Student: The target is a SAV0927 family protein from Gracilibacillus: MKKLTLSYIKDEKQNSETRLISFIGNTIRFDLAIIQSPLFHPDLLVIDLNTNKYSKIQLDTLLEPNYVEHTFQYNEMEADDIKKYLSPIIAAYK

The starting nanobody, numbered sequentially along its chain, is: EVQLVESGGGLVQPGGSLRLSCAASDYTVIIYLMGWYRQAPGKGREFVAAISLDGNTAYADSVKGRFTISRDNSKNTVYLQMNSLRAEDTAVYYCAAWTLDGGPSQYWGQGTQVTVSS

Tutor: Every structure and outcome here comes from prediction rather than measurement.

Student: In the first trial, do the binder mutations Tyr32 to Val, Thr99 to Ser and Ser105 to Leu improve affinity?

Tutor: No, predicted affinity falls sharply, leaving no reliable pose. Tyr32 packs against target Leu63, Lys83 and Lys84 and hydrogen-bonds to Asp80. Valine probably cannot replace that, though the other mutations, at positions without steady contacts, may contribute. The starting design remains our template.

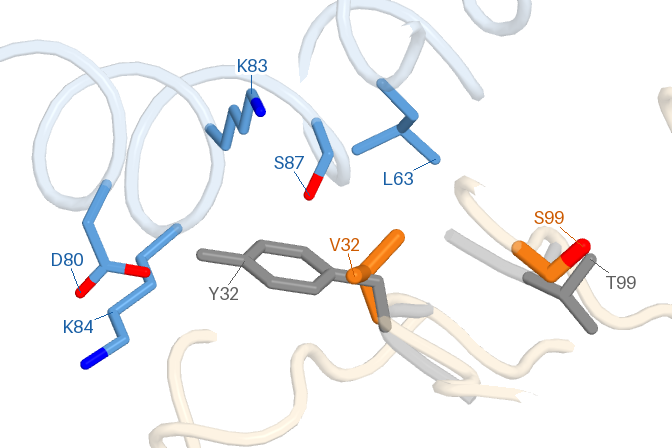
Tyr32 to Val and Thr99 to Ser are overlaid near target Leu63, Asp80 and Lys84, with old side chains gray, new ones orange and target residues blue. In every panel, a dashed line is a polar contact in that particular model; some don't hold up in repeat predictions, and the text doesn't count them.

Student: Gain, loss or no change from Ala58 to Phe?

Tutor: A large predicted loss. Ala58, in CDR2, rests on target Pro88. The variant cannot be placed with confidence, so its contacts offer no explanation.

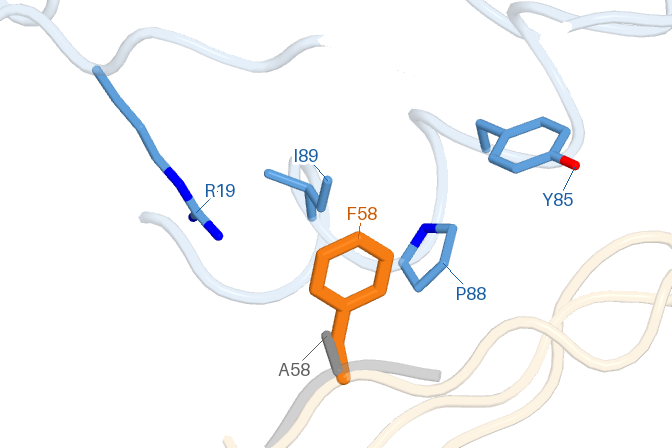
Ala58 to Phe is overlaid near target Arg19, Pro88 and Ile89.

Student: Do Leu100 to Ile and Pro104 to Tyr compromise recognition?

Tutor: No, predicted recognition improves. In CDR3, Ile100 keeps the contact with target Leu63. Where proline had no steady partner, Tyr104 lies against target Leu59, Asp60 and Leu63, and its backbone hydrogen-bonds to Glu64. The ring's broad surface plausibly helps, and both mutations enter the template.

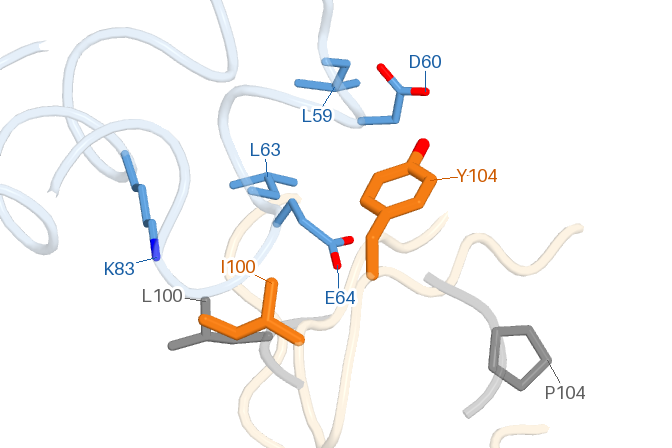
Pro104 to Tyr and Leu100 to Ile are overlaid near target Leu59, Asp60 and Leu63.

Student: Could you help me understand how Ala58 to Gly affects recognition?

Tutor: Modelled recognition suffers. Glycine only grazes target Pro88, binder Ser52 stops packing there, and binder Tyr37 loses its hydrogen bond to the backbone of target Ala91. Even a methyl group seems to help seat this face.

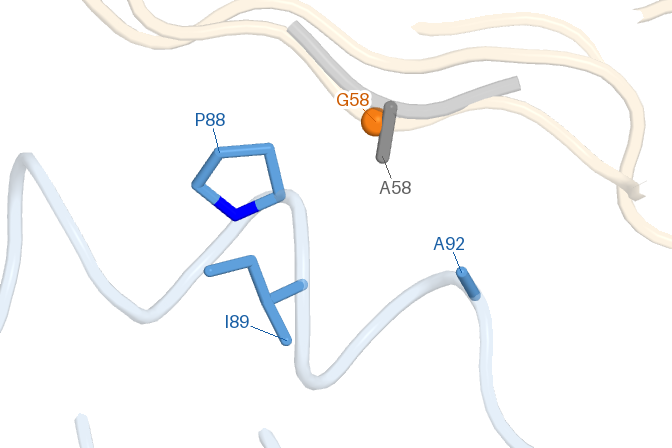
Ala58 to Gly is shown with target Pro88, Ile89 and Ala92.

Student: Do Ser52 to Gly, Thr57 to Ile and Gly103 to Asp raise affinity?

Tutor: No, expected affinity drops greatly. Ser52 packs against target Lys84 and Pro88 and hydrogen-bonds to the Lys84 backbone, whereas glycine hardly reaches Pro88. Binder Tyr104 also loses its bond to target Glu64. Binder positions 57 and 103 make little contact but may share the blame.

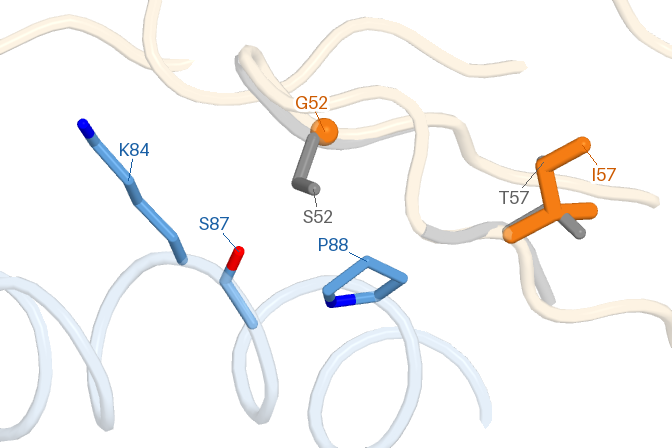
Ser52 to Gly and Thr57 to Ile appear with target Lys84 and Pro88.

Student: Gain, loss or no change from Ile100 to Lys with Tyr104 to Ile?

Tutor: A large computed loss, with no dependable pose. Both original residues cover target Leu63. A charge beside that leucine and the removal of the ring could each be costly.

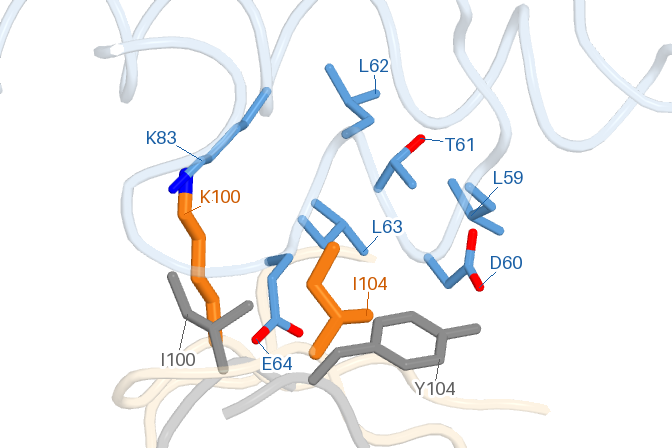
Tyr104 to Ile and Ile100 to Lys are overlaid near target Leu59, Asp60 and Leu63.

Student: Do Asp54 to Arg, Ala58 to Gly and Tyr104 to Ser compromise recognition?

Tutor: Yes, severely in the prediction, and the pose is uncertain. Asp54 lies against target Lys84, which might repel arginine. Gly58 is already unfavorable alone, and serine lacks the surface that Tyr104 offers target Leu59 and Leu63.

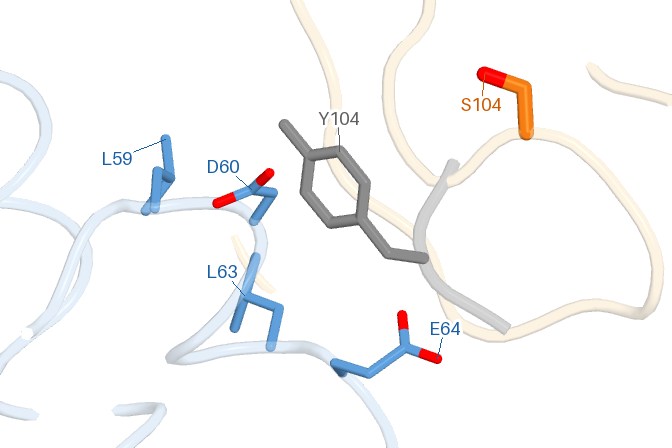
Tyr104 to Ser is overlaid near target Leu59, Asp60 and Leu63.

Student: I wonder what Gln106 to Glu does to recognition.

Tutor: Predicted recognition improves. Glutamine has no steady contact, but the similarly sized glutamate forms a salt bridge with target Lys94, suggesting that charge makes the difference. Binder Tyr37 now also meets Lys94, binder Ala58 reaches target Ile89, and binder Tyr32 moves its hydrogen bond from target Asp80 to the Lys84 backbone. Glu106 joins the template.

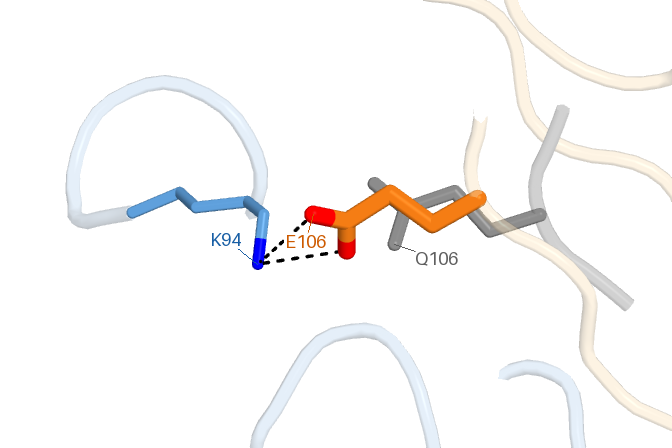
Gln106 to Glu is shown with target Lys94.

Student: Is Ser52 to Tyr with Ile100 to Phe a gain-of-affinity pair?

Tutor: No, modelled affinity is much lower, with no convincing pose. Ser52 sits against target Pro88 and Ile100 against target Leu63. One or both sites may lack room for a ring.

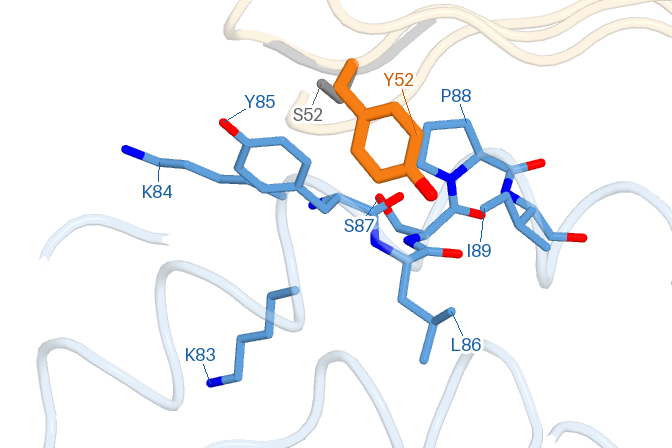
Ser52 to Tyr is overlaid near target Lys84, Ser87 and Pro88.

Student: Gain, loss or no change from Tyr32 to Leu, Leu33 to Gly and Ile100 to Leu?

Tutor: A heavy predicted loss, leaving the placement unclear. Glycine removes the side chain touching target Leu59, Ser87 and Pro88, while Leu32 lacks tyrosine's ring and hydroxyl beside target Lys84. These CDR1 mutations are the likelier causes, since the starting design accommodates Leu100.

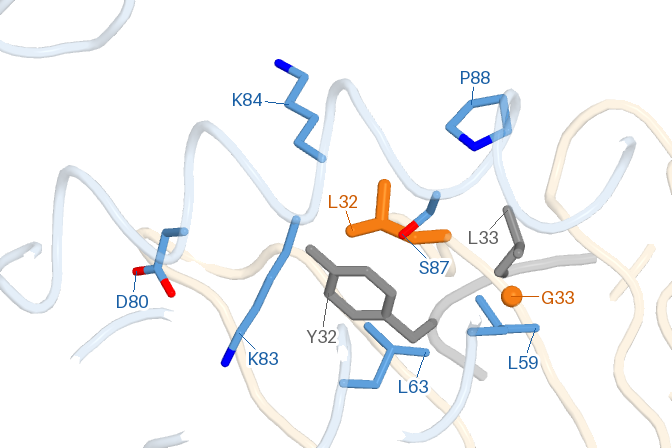
Tyr32 to Leu and Leu33 to Gly appear with target Leu59, Lys84 and Pro88.

Student: Do Asn56 to Gln and Ile100 to Val compromise recognition?

Tutor: No, computed recognition is about the same. Gln56 gives up asparagine's hydrogen bond to the target Lys84 backbone but packs against Lys84 and Tyr85. Val100 still meets target Leu63, though binder Ser52 loosens from target Pro88. Neither mutation is kept.

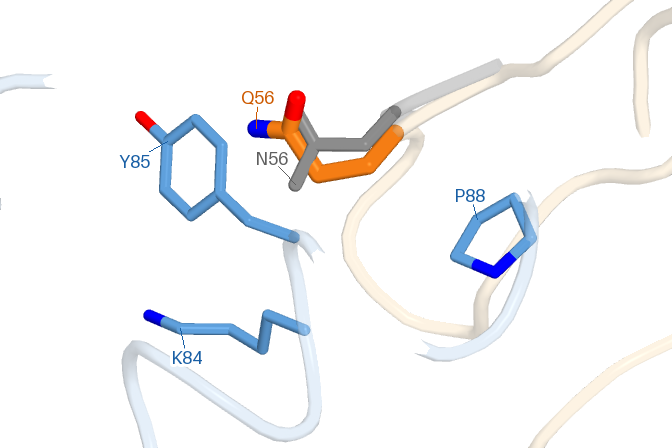
Asn56 to Gln is shown with target Lys84, Tyr85 and Pro88.

Student: Could you explain how Val29 to Ile, Leu53 to Tyr and Ala58 to Phe affect recognition?

Tutor: Recognition is predicted to improve, and all three enter the template. Phe58 keeps alanine's contacts with target Pro88 and Ile89 and extends to Arg19 and Ala92, although binder Tyr104 slips off target Leu63. Ile29 and Tyr53 have no steady contacts. Phe58 alone is strongly unfavorable in the starting design, so its value apparently depends on the rest of the binder, in a way the contacts do not explain.

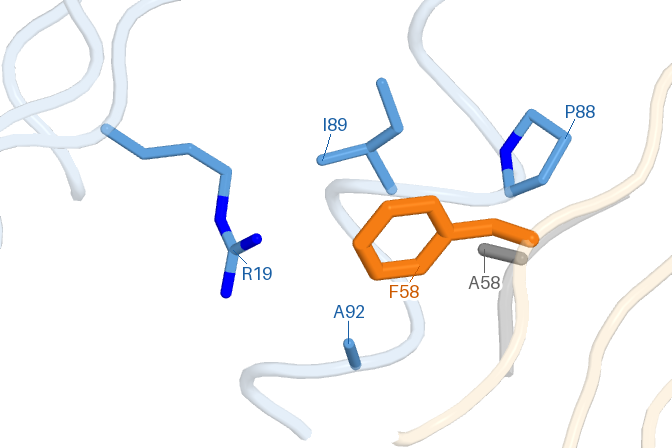
Ala58 to Phe is shown with target Arg19, Pro88, Ile89 and Ala92.

Student: Do Asn56 to Lys and Tyr104 to Pro increase affinity?

Tutor: No, predicted affinity falls steeply, and no trustworthy pose emerges. Lys56 would put a positive charge near target Lys84, while proline removes the aromatic ring from target Leu59 and Asp60. Either could matter.

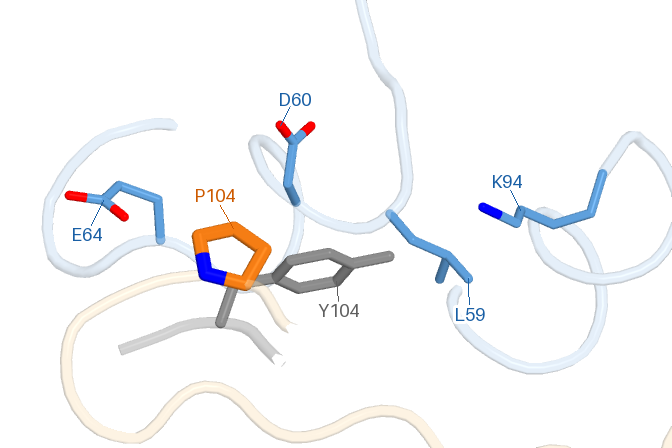
Tyr104 to Pro is overlaid near target Leu59, Asp60 and Glu64.

Student: Gain, loss or no change from Leu33 to Tyr with Ser52 to Asp?

Tutor: A large modelled loss, without a settled pose. Tyrosine may be too bulky for leucine's place against target Leu59, Ser87 and Pro88, and aspartate may bury a charge where serine only skims the target.

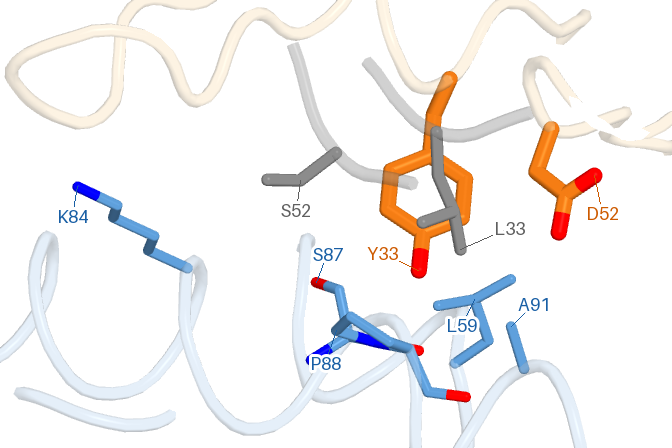
Leu33 to Tyr and Ser52 to Asp appear with target Leu59, Ser87 and Pro88.

Student: Do Asn56 to Asp and Phe58 to Ile compromise recognition?

Tutor: Yes, predicted recognition is far poorer. Asp56 loses both the bond to the target Lys84 backbone and the packing on Tyr85. Unlike asparagine, its side chain cannot donate a hydrogen bond. Ile58 holds target Pro88 and Ile89 but misses Arg19 and Ala92. Binder Ala50 and Asp54 also lose contact, suggesting that CDR2 loosens.

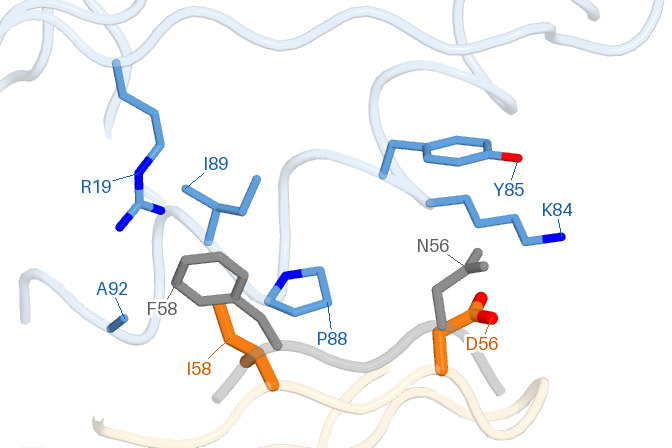
Phe58 to Ile and Asn56 to Asp appear with target Arg19, Lys84, Tyr85 and Pro88.

Student: I wonder how Asn56 to Asp, Thr57 to Ile and Tyr104 to Arg affect recognition.

Tutor: Computed recognition suffers badly. Asp56 again loses target Tyr85 and the hydrogen bond, and Arg104 fails to replace tyrosine against target Leu59 and Asp60. The pose shifts, taking binder Leu33 and Ala50 off target Pro88, and Ile57 finds no steady partner.

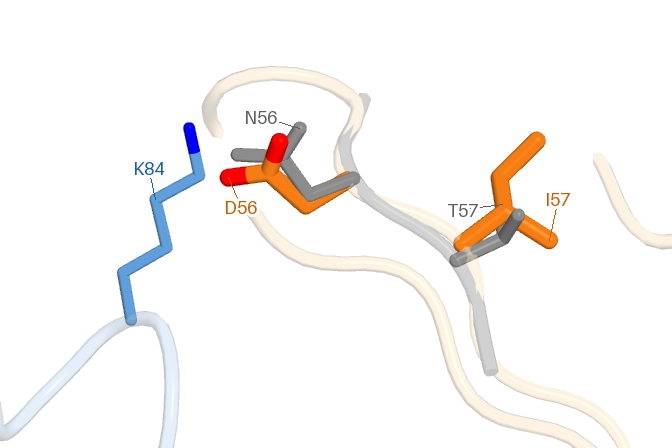
Asn56 to Asp and Thr57 to Ile are overlaid near target Lys84.

Student: Do Tyr32 to Ser, Phe58 to Ile and Tyr104 to Met bring a gain in affinity?

Tutor: No, expected affinity is far lower, and the pose is unresolved. Each CDR loses an aromatic ring, probably weakening the packing around target Leu63, Pro88 and Leu59, respectively.

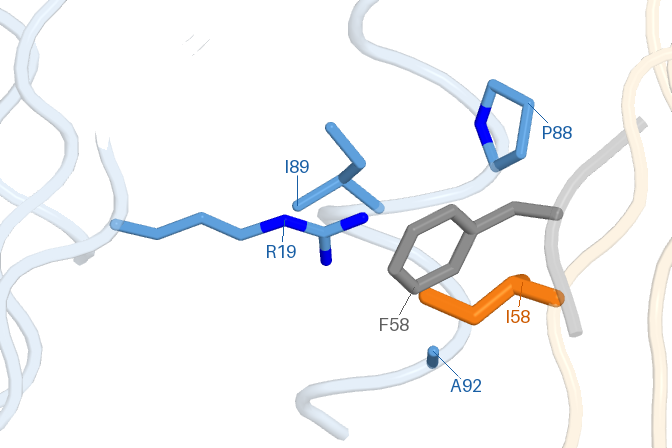
Phe58 to Ile is shown with target Arg19, Pro88, Ile89 and Ala92.

Student: Gain, loss or no change from Ile30 to Thr with Asn56 to Leu?

Tutor: A predicted gain, and both join the template. Leu56 gives up the bond to the target Lys84 backbone but keeps Tyr85 and adds Pro88, whose rings plausibly suit a nonpolar neighbor. Binder Tyr104 regains target Leu63, while binder Tyr32 leaves target Lys83. Position 30 has no steady contact before or after, though it could act indirectly.

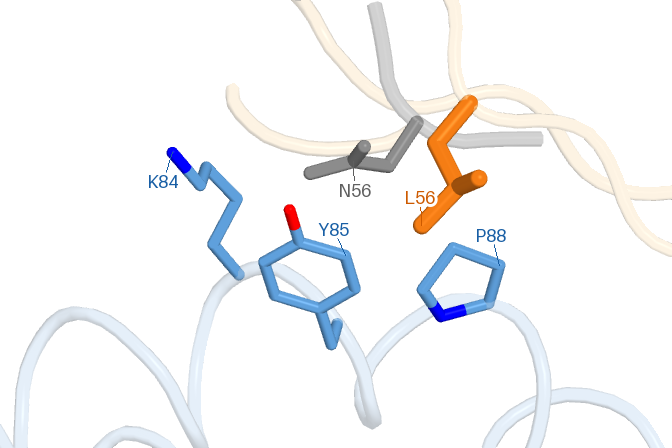
Asn56 to Leu is shown with target Lys84, Tyr85 and Pro88.

Student: Do Phe58 to Ala and Tyr104 to Pro compromise recognition?

Tutor: Yes, modelled recognition declines. Ala58 retains only target Pro88, and binder Leu56 moves from that proline to target Lys84. Pro104 touches target Asp60, Leu63 and Glu64 but misses Leu59. Reduced nonpolar coverage is a likely cause.

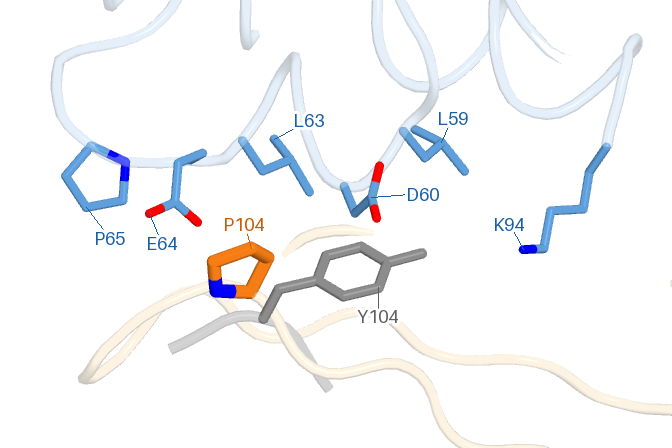
Tyr104 to Pro is shown with target Leu59, Asp60, Leu63 and Glu64.

Student: Which design is best overall?

Tutor: The template carrying Ile29, Thr30, Tyr53, Leu56, Phe58, Ile100, Tyr104 and Glu106, which has a confidently modelled interface and is predicted to be far better than the start: EVQLVESGGGLVQPGGSLRLSCAASDYTITIYLMGWYRQAPGKGREFVAAISYDGLTFYADSVKGRFTISRDNSKNTVYLQMNSLRAEDTAVYYCAAWTIDGGYSEYWGQGTQVTVSS

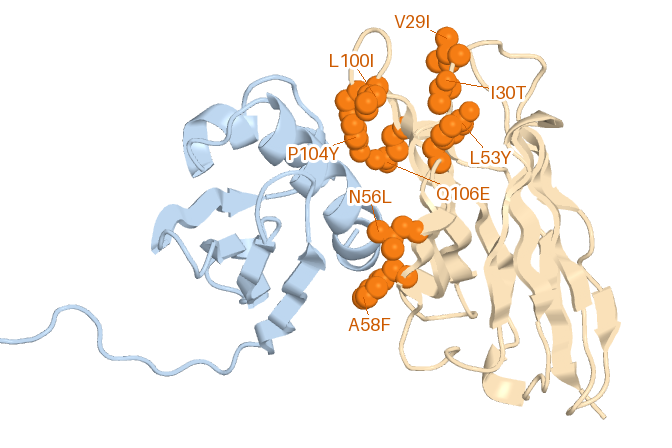
The whole complex shows the target in pale blue and the binder in pale orange, with mutated side chains as orange spheres.

Student: What does this target want from a binder?

Tutor: The predictions favor nonpolar coverage of two helical patches. Around target Tyr85, Pro88, Ile89 and Ala92, that means binder Leu33, Ala50, Leu56 and, in a suitable background, Phe58, supported by framework Phe47 and by Tyr37 bonding to the target Ala91 backbone. Around target Leu59 and Leu63, they favor aromatic Tyr32, Trp98 and Tyr104 on the binder, with an aliphatic residue at 100. Binder Glu106, opposite target Lys94, is the only gain traced to a single mutation.

They disfavor glycine at binder position 58. On the less certain evidence of combined mutations, they also disfavor glycine or tyrosine at 33 and 52, charges at 52, 56 and 100, and removing the rings at 32 and 104.